Our starting design was a nanobody directed at a SnoaL-like polyketide cyclase.

The target sequence: MNRAENNTAIMKQFEIMINTADEALSRKLISEKASFFTPASPVPLYGGKGYLSVVHWMRQGFSDVQWKLEEMVAAEDKVAVRWTMTGTHDGDFLGIKATGKKISVCVMNFYYFDEDGKISNDIAAEGMIGILRGIGAMDR

The starting nanobody: EVQLVESGGGLVQPGRSLTLSCAASGFTVRSHWTGWYRQAPGKQRELVAAIWPGVTQYADSVKGRFTISRDNAKNSIYLQMNSLRPEDTALYYCAAFILLEVKMYWGQGTQVTVSS

Backbone model:
């Protein structure tokens, strides 16, 4: 299997990892030195535990949260992934009490792979929310 | 309104312990990134410890000596500081990141002085 095919196979296991919050799988797939940012943290998170902390954070507000892998474009050092993230707003999230509403959100990431074939970094799309926050339109 | 109020600082001898407390209001510590920073005279403010769901992070200089924790029912975070050293002397700040505002909030700080 060439590197791009292997990276694609890793992303299919990554889908299982995030949907089950599997710690052992996170250590298998994600470099201990991996670092990345999430909008909820002002400092980088690290490793498989860092990744799973975001899953646990989402589960606080959306106990049934799931990510469906919709499509991938793979290269030797990276994979771009389009996800659909779904869930029911059934817990407090960012100070907003549960509404019972369902979400279905397009999520896109680039995942980068190190020489050992493990995920070492990712970059997530921010979209219109990044613009609105940047100009202060969501203050108050 | 978001407020953070620290307490528990003081003067202690090297090798002793202190517990810092931070009472939060206007947001829920359970679902937000919170942490402790410190600033010694003439130095930049530095992250000491942080906590959010499933993760704690520590500066290398305090690993094994300091423990961050939170009490969701009291909406508070704590810093247990053991085996204190003179280099831990600093003004300690409680901090929280409020994602919807993209803003870091700070307490007024509590002084910790470690001297023989």
């Amino acid at each position: 299997m060439n590197r791009a095919e292997n990276n694609t196979a890793i992303m299919k296991q990554f889908e299982i990892m995030i949907n089950t919050a599997d710690e052992a799988l996170s250590r298998k797939l994600i470099s201990e030195k991996a670092s990345f940012f999430t909008p909820a943290s002002p400092v980088p998170l690290y490793g498989g535990k860092g990744y799973l902390s975001v899953v646990h954070w989402m589960r606080q507000g959306f106990s049934d949260v799931q990510w469906k892998l919709e499509e991938m474009v793979a290269a030797e050092d990276k994979v771009a992934v389009r996800w659909t993230m779904t869930g029911t707003h059934d817990g407090d999230f960012l100070g907003i009490k549960a509404t019972g509403k369902k979400i279905s959100v397009c999520v896109m990431n680039f995942y980068y792979f190190d020489e050992d074939g493990k995920i070492s970094n990712d970059i997530a799309a921010e979209g219109m929310i990044g613009i609105l926050r940047g100009i202060g339109a969501m203050d108050r | 309104e978001v407020q953070l109020v620290e307490s528990g600082g003081g003067l202690v001898q090297p090798g002793r312990s202190l517990t810092l407390s931070c009472a939060a209001s206007g947001f829920t510590v359970r679902s937000h990134w919170t942490g402790w920073y410190r600033q010694a005279p003439g130095k930049q403010r530095e992250l000491v410890a942080a906590i959010w769901p499933g993760v704690t992070q520590y500066a290398d200089s305090v690993k094994g000596r300091f423990t961050i924790s939170r009490d969701n029912a009291k909406n508070s975070i704590y810093l247990q500081m053991n085996s204190l050293r003179p280099e831990d002397t600093a003004l300690y700040y409680c901090a929280a990141f409020i994602l919807l505002e993209v803003k870091m909030y700070w307490g007024q700080g509590t002084q910790v002085t470690v001297s023989s």

Numbering runs sequentially along each chain, without an antibody scheme. Every structure and binding effect here came from computational prediction, not measurement.

The nanobody sat across a target loop, P39 to L45, and a helix carrying S53, W57 and Q60. Binder residues W33, L47, F97 and M104 gathered around the loop, while R30, S31 and P53 met the helix. Binder W52 and L99 spanned both, and CDR3 also reached target L94 and R133. We will compare each variant with its parent, the best design up to that point.

## Position 33

Let's begin in CDR1, with W to F at position 33. The tryptophan lay against target S41, P42 and V43. This swap was expected to reduce affinity and was dropped. Phenylalanine touched the same residues, so the contacts alone did not explain the loss, though its smaller ring may have covered them less fully.

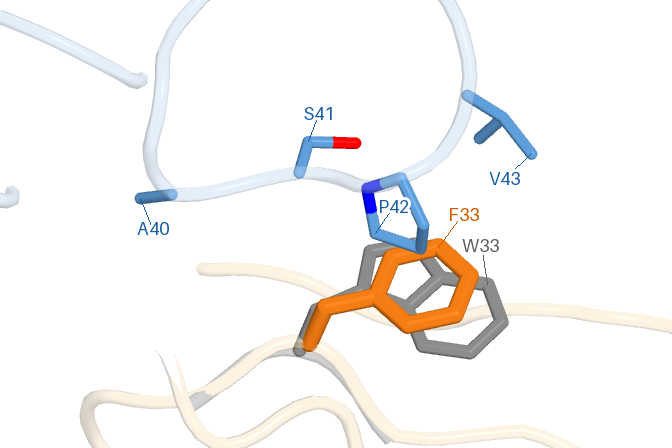
W to F at position 33, with the old side chain in gray, the new in orange, and target A40, S41, P42 and V43 in blue. Only one of the repeated predictions is pictured each time, with dashes for its possible hydrogen bonds; the text counts only contacts that most of the models share.

## Position 97

Next came F to W at position 97, in CDR3, where phenylalanine rested on target A40 and P42. The prediction was for enhanced affinity, and this variant became the parent. Tryptophan kept those contacts, added S41 and hydrogen-bonded to the backbone of P39. Its broader ring and its NH donor, which phenylalanine lacks, probably both suited this loop.

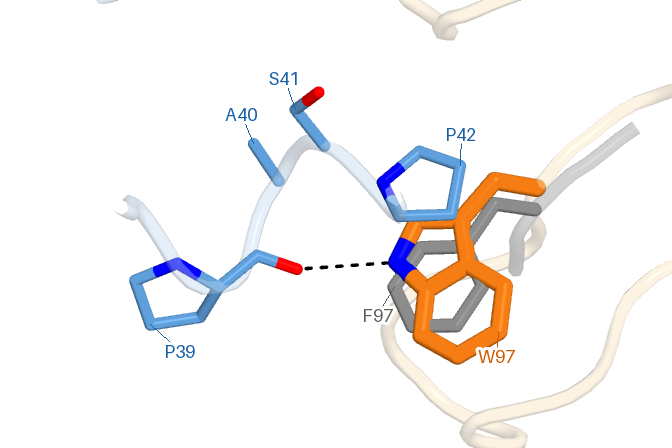
F to W at position 97, beside target P39, A40, S41 and P42.

## Position 53

In CDR2, P to A at position 53 replaced a proline touching target W57 and Q60. Expected affinity stayed about level, so the parent stood. Alanine met target S53 and W57, while binder W52 gained target T38 and V54 but lost a hydrogen bond it had made to S53 in the parent. These shifts may have balanced out.

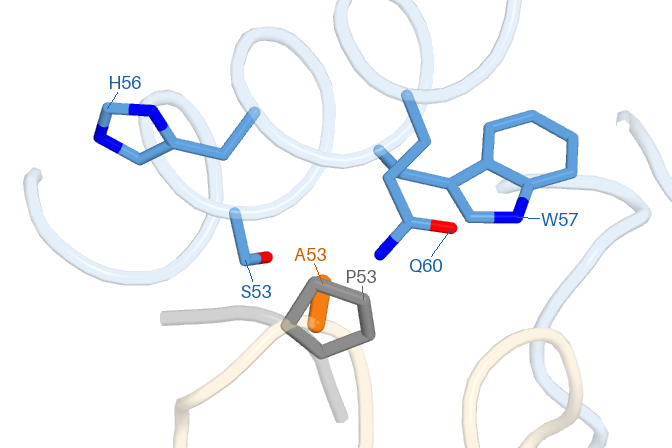
P to A at position 53, near target S53, H56, W57 and Q60.

## Position 31

Now consider S to N at position 31. The serine hydrogen-bonded to target W57 through its own backbone. Little change in affinity was predicted, and the swap was set aside. Asparagine preserved that bond and added another to target Q60, perhaps gaining no more than it gave up in bonds to water.

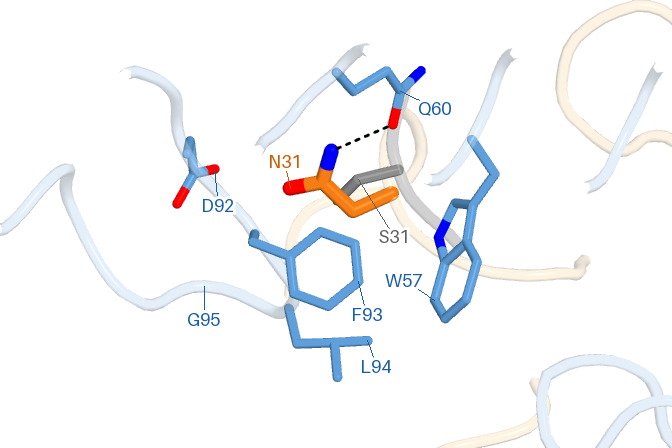
S to N at position 31, with target W57, Q60, D92 and L94.

## Positions 52 and 104

This variant combined W to L at position 52 with M to Y at position 104. The tryptophan contacted target A40, L45, S53 and W57, with a hydrogen bond to S53, and the methionine leaned on target P42. Together, the swaps were expected to leave affinity much as it was, and neither was kept.

Leucine only grazed A40, L45 and S53, tyrosine stayed on P42, and binder W97 and L99 lost touch with target A40. One swap might have offset the other, but their effects could not be separated.

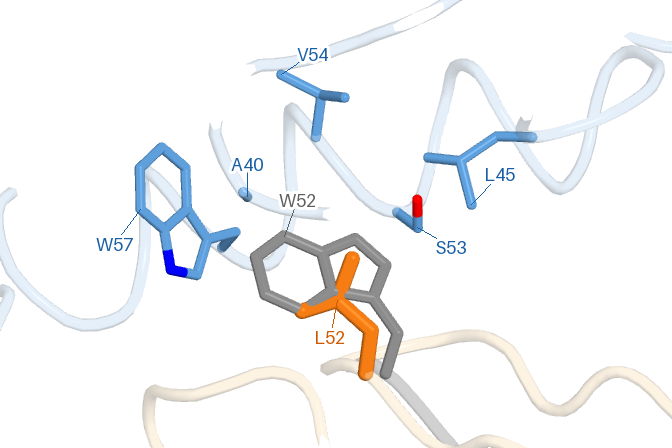
W to L at position 52, among target A40, L45, S53, V54 and W57.

## Position 101

E to D at position 101 shortened a CDR3 side chain that just brushed target D139. Predicted affinity hardly moved, and glutamate stayed. Aspartate did form a salt bridge with target R140, but that was the very end of the chain, where mobility and water could plausibly make such a pairing worth little.

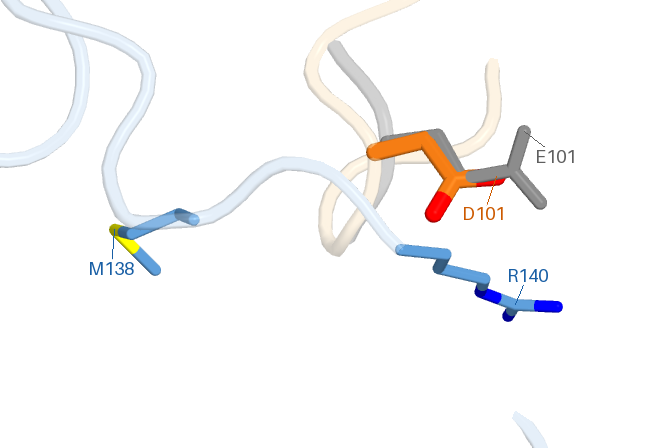
E to D at position 101, near target M138 and R140.

## Back to position 31

What about S to R at position 31? Recall that serine offered a backbone hydrogen bond to target W57. Arginine was expected to reduce affinity and was not carried forward.

It retained that bond, lay along target Q60 and D92, and hydrogen-bonded to their backbones. Meanwhile, binder R30 lost its backbone bond to Q60, and binder H32 left target L94. Accommodating a long, charged side chain may have cost more than its new bonds returned.

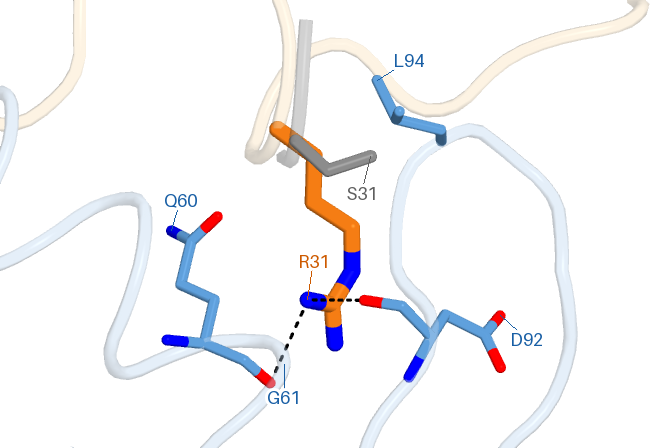
S to R at position 31, with target Q60, G61, D92 and L94.

## Position 55

V to T at position 55 put a hydroxyl into a side chain resting against target S53. No real difference in affinity was expected, so valine remained. Threonine made the same contact, presumably because the two residues have nearly the same size and branched shape.

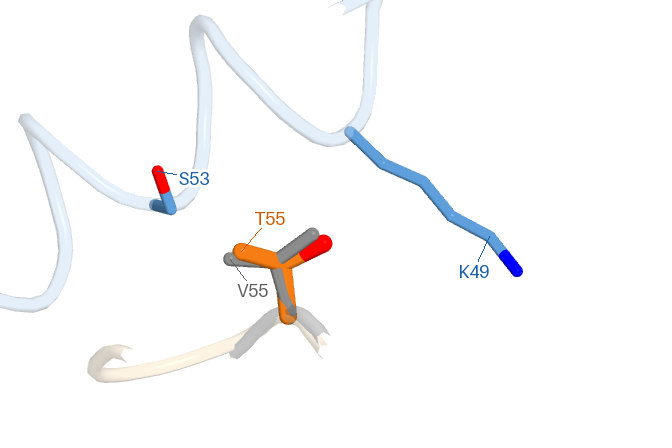
V to T at position 55, beside target K49 and S53.

## Threonine at position 31

With S to T at position 31, we return to the serine whose backbone bonded to target W57. The swap was predicted to be roughly neutral for affinity and was left behind. The bond survived, and binder W52 picked up target T38 and V54. Because the bond used the main chain, a modest side-chain change was probably easy to absorb.

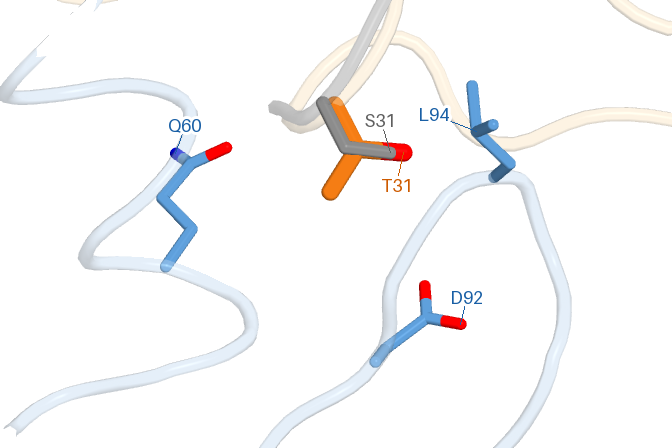
S to T at position 31, near target Q60, D92 and L94.

## Histidine at position 53

P to H at position 53 again replaced the proline lying against target W57 and Q60. Affinity was expected to be similar, and the parent was retained.

Histidine kept both contacts and hydrogen-bonded to Q60, possibly compensating for losses in CDR1: the backbone bonds from binder R30 and S31, and the contact of H32 with target L94. Notice that arginine at position 31 shared the R30 and H32 losses, so those alone were an uncertain explanation for its result.

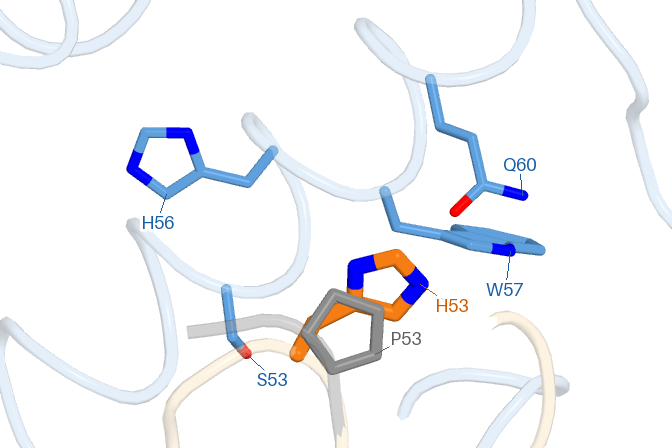
P to H at position 53, with target S53, H56, W57 and Q60.

## Position 32

Then came H to N at position 32, replacing the histidine that touched target L94. Predicted affinity was essentially unchanged, and the swap was not adopted. Asparagine found no lasting partner on the target, suggesting that the histidine's contact had contributed little.

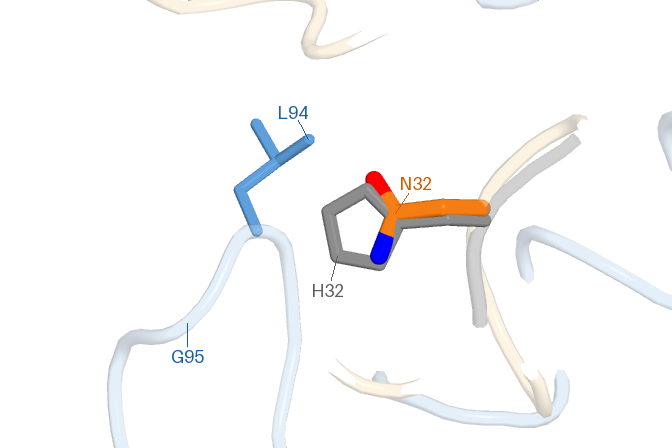
H to N at position 32, near target L94 and G95.

## Position 52

Now take W to F at position 52. The tryptophan sat between loop and helix, against target A40, L45, S53 and W57, and hydrogen-bonded to S53. This swap was expected to enhance affinity greatly, giving us a new parent.

Phenylalanine touched the same residues without the hydrogen bond. Around it, binder W33 gained a hydrogen bond to target S41, binder V55 reached target K49, and binder Q57 met target L45, although binder H32 slipped off L94. A plausible reading is that the smaller ring let its neighbors settle closer while still filling a space that leucine, in the earlier paired swap, had scarcely reached.

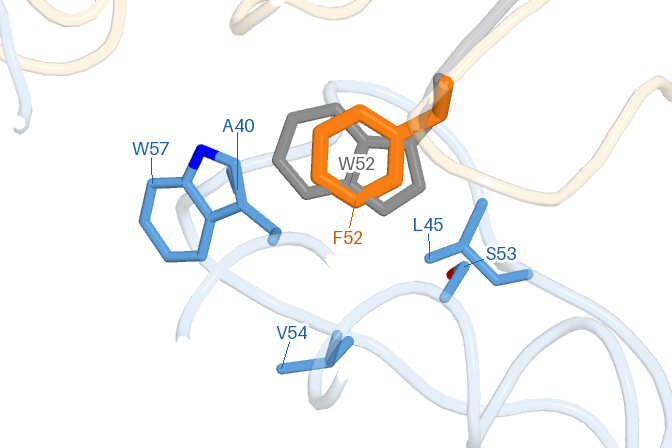
W to F at position 52, among target A40, L45, S53, V54 and W57.

## Position 104

M to G at position 104 removed the side chain resting on target P42. Reduced affinity was the prediction, so methionine stayed. Glycine made no consistent contact with the target. Uncovering the proline probably mattered, which fitted with tyrosine having kept that contact in a neutral variant, and glycine may also have loosened CDR3.

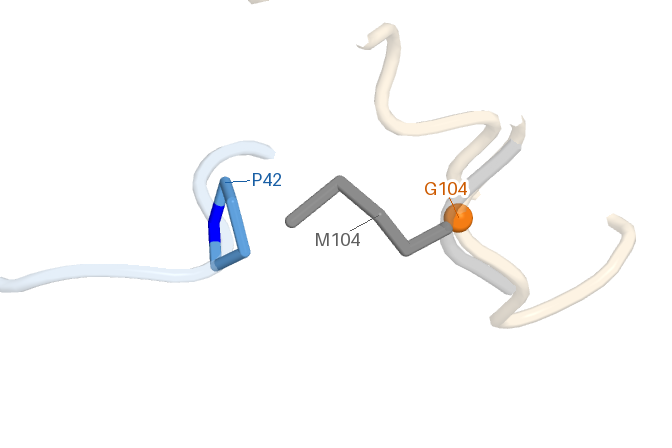
M to G at position 104, beside target P42.

## Positions 55 and 102

Here V to L at position 55 came with V to W at position 102. The first valine touched target K49 and S53, and the second touched target R133. The pair was expected to enhance affinity, and both swaps were carried forward.

Those contacts persisted, with leucine extending to target L45 and G50 and tryptophan to target P39. The larger side chains likely covered surface that valine could not reach, but neither was tried alone, so neither could claim the credit.

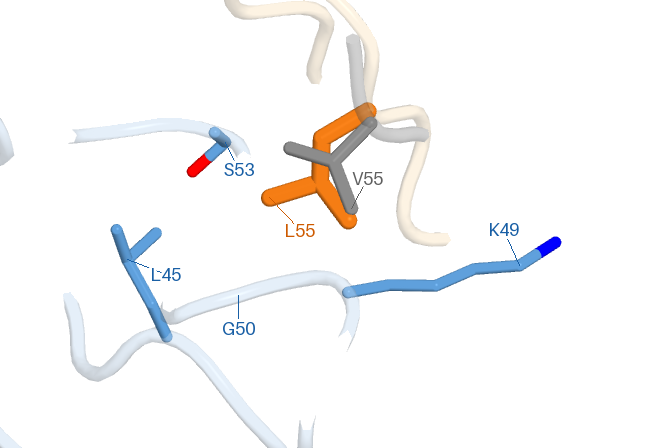
V to L at position 55, with target L45, K49, G50 and S53.

## Positions 32 and 97

H to Y at position 32 was paired with W to I at position 97. By now the histidine had no stable contact, while the tryptophan lay over target A40, S41 and P42 and bonded to the backbone of P39. This combination was expected to reduce affinity sharply, and the parent stood.

Tyrosine touched target L94 and hydrogen-bonded to the backbone of G95, and binder S31 gained a bond to target Q60. Isoleucine, however, held only P42, and binder L99 lost target P39 and W57. Removing the tryptophan seemed the likelier cause, given its earlier benefit, although this variant did not isolate it.

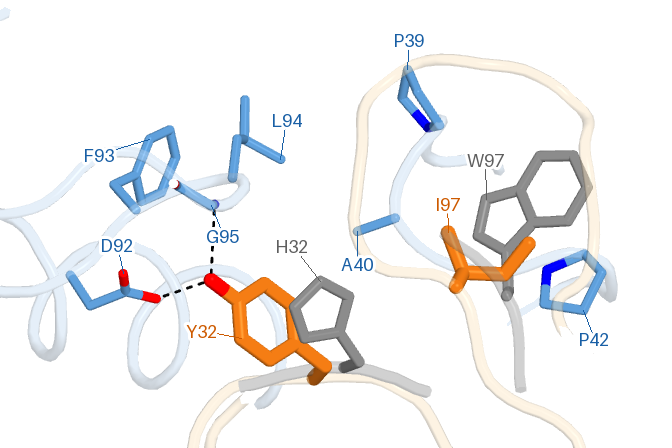
W to I at position 97 and H to Y at position 32, with target P39, A40, P42, L94 and G95.

## What the predictions favored

The best design carried W to F at position 52, V to L at position 55, F to W at position 97 and V to W at position 102. Together these were expected to enhance affinity greatly over the start, and the interface was modelled with confidence.

Its sequence: EVQLVESGGGLVQPGRSLTLSCAASGFTVRSHWTGWYRQAPGKQRELVAAIFPGLTQYADSVKGRFTISRDNAKNSIYLQMNSLRPEDTALYYCAAWILLEWKMYWGQGTQVTVSS

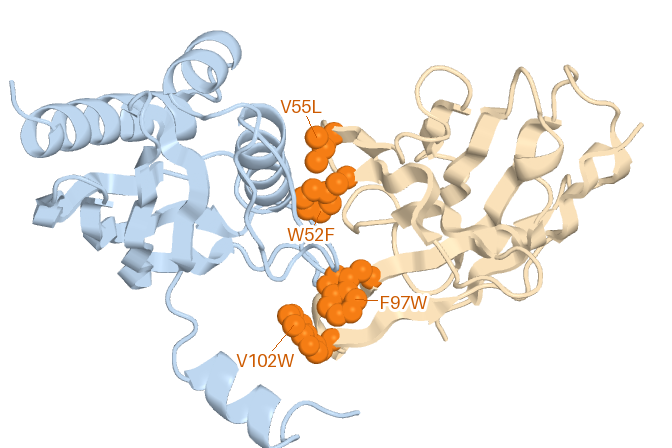
The whole final complex, with the target in pale blue, the binder in pale orange and the changed side chains as orange spheres.

So what did this target want? The predictions favored broad coverage of its P39 to V43 loop: tryptophan at binder positions 33 and 97, the latter bonding to the target backbone, and a substantial side chain such as methionine at 104. Between loop and helix, they preferred phenylalanine to tryptophan at binder position 52, and they favored the larger hydrophobic pair L55 and W102 over valines.

They argued against shrinking the side chains over target P42 and against arginine at binder position 31. Extra polar contacts from binder positions 31, 53 and 101 brought no predicted gain, so the better prospect lay in well-fitted aromatic and nonpolar surface around the target loop.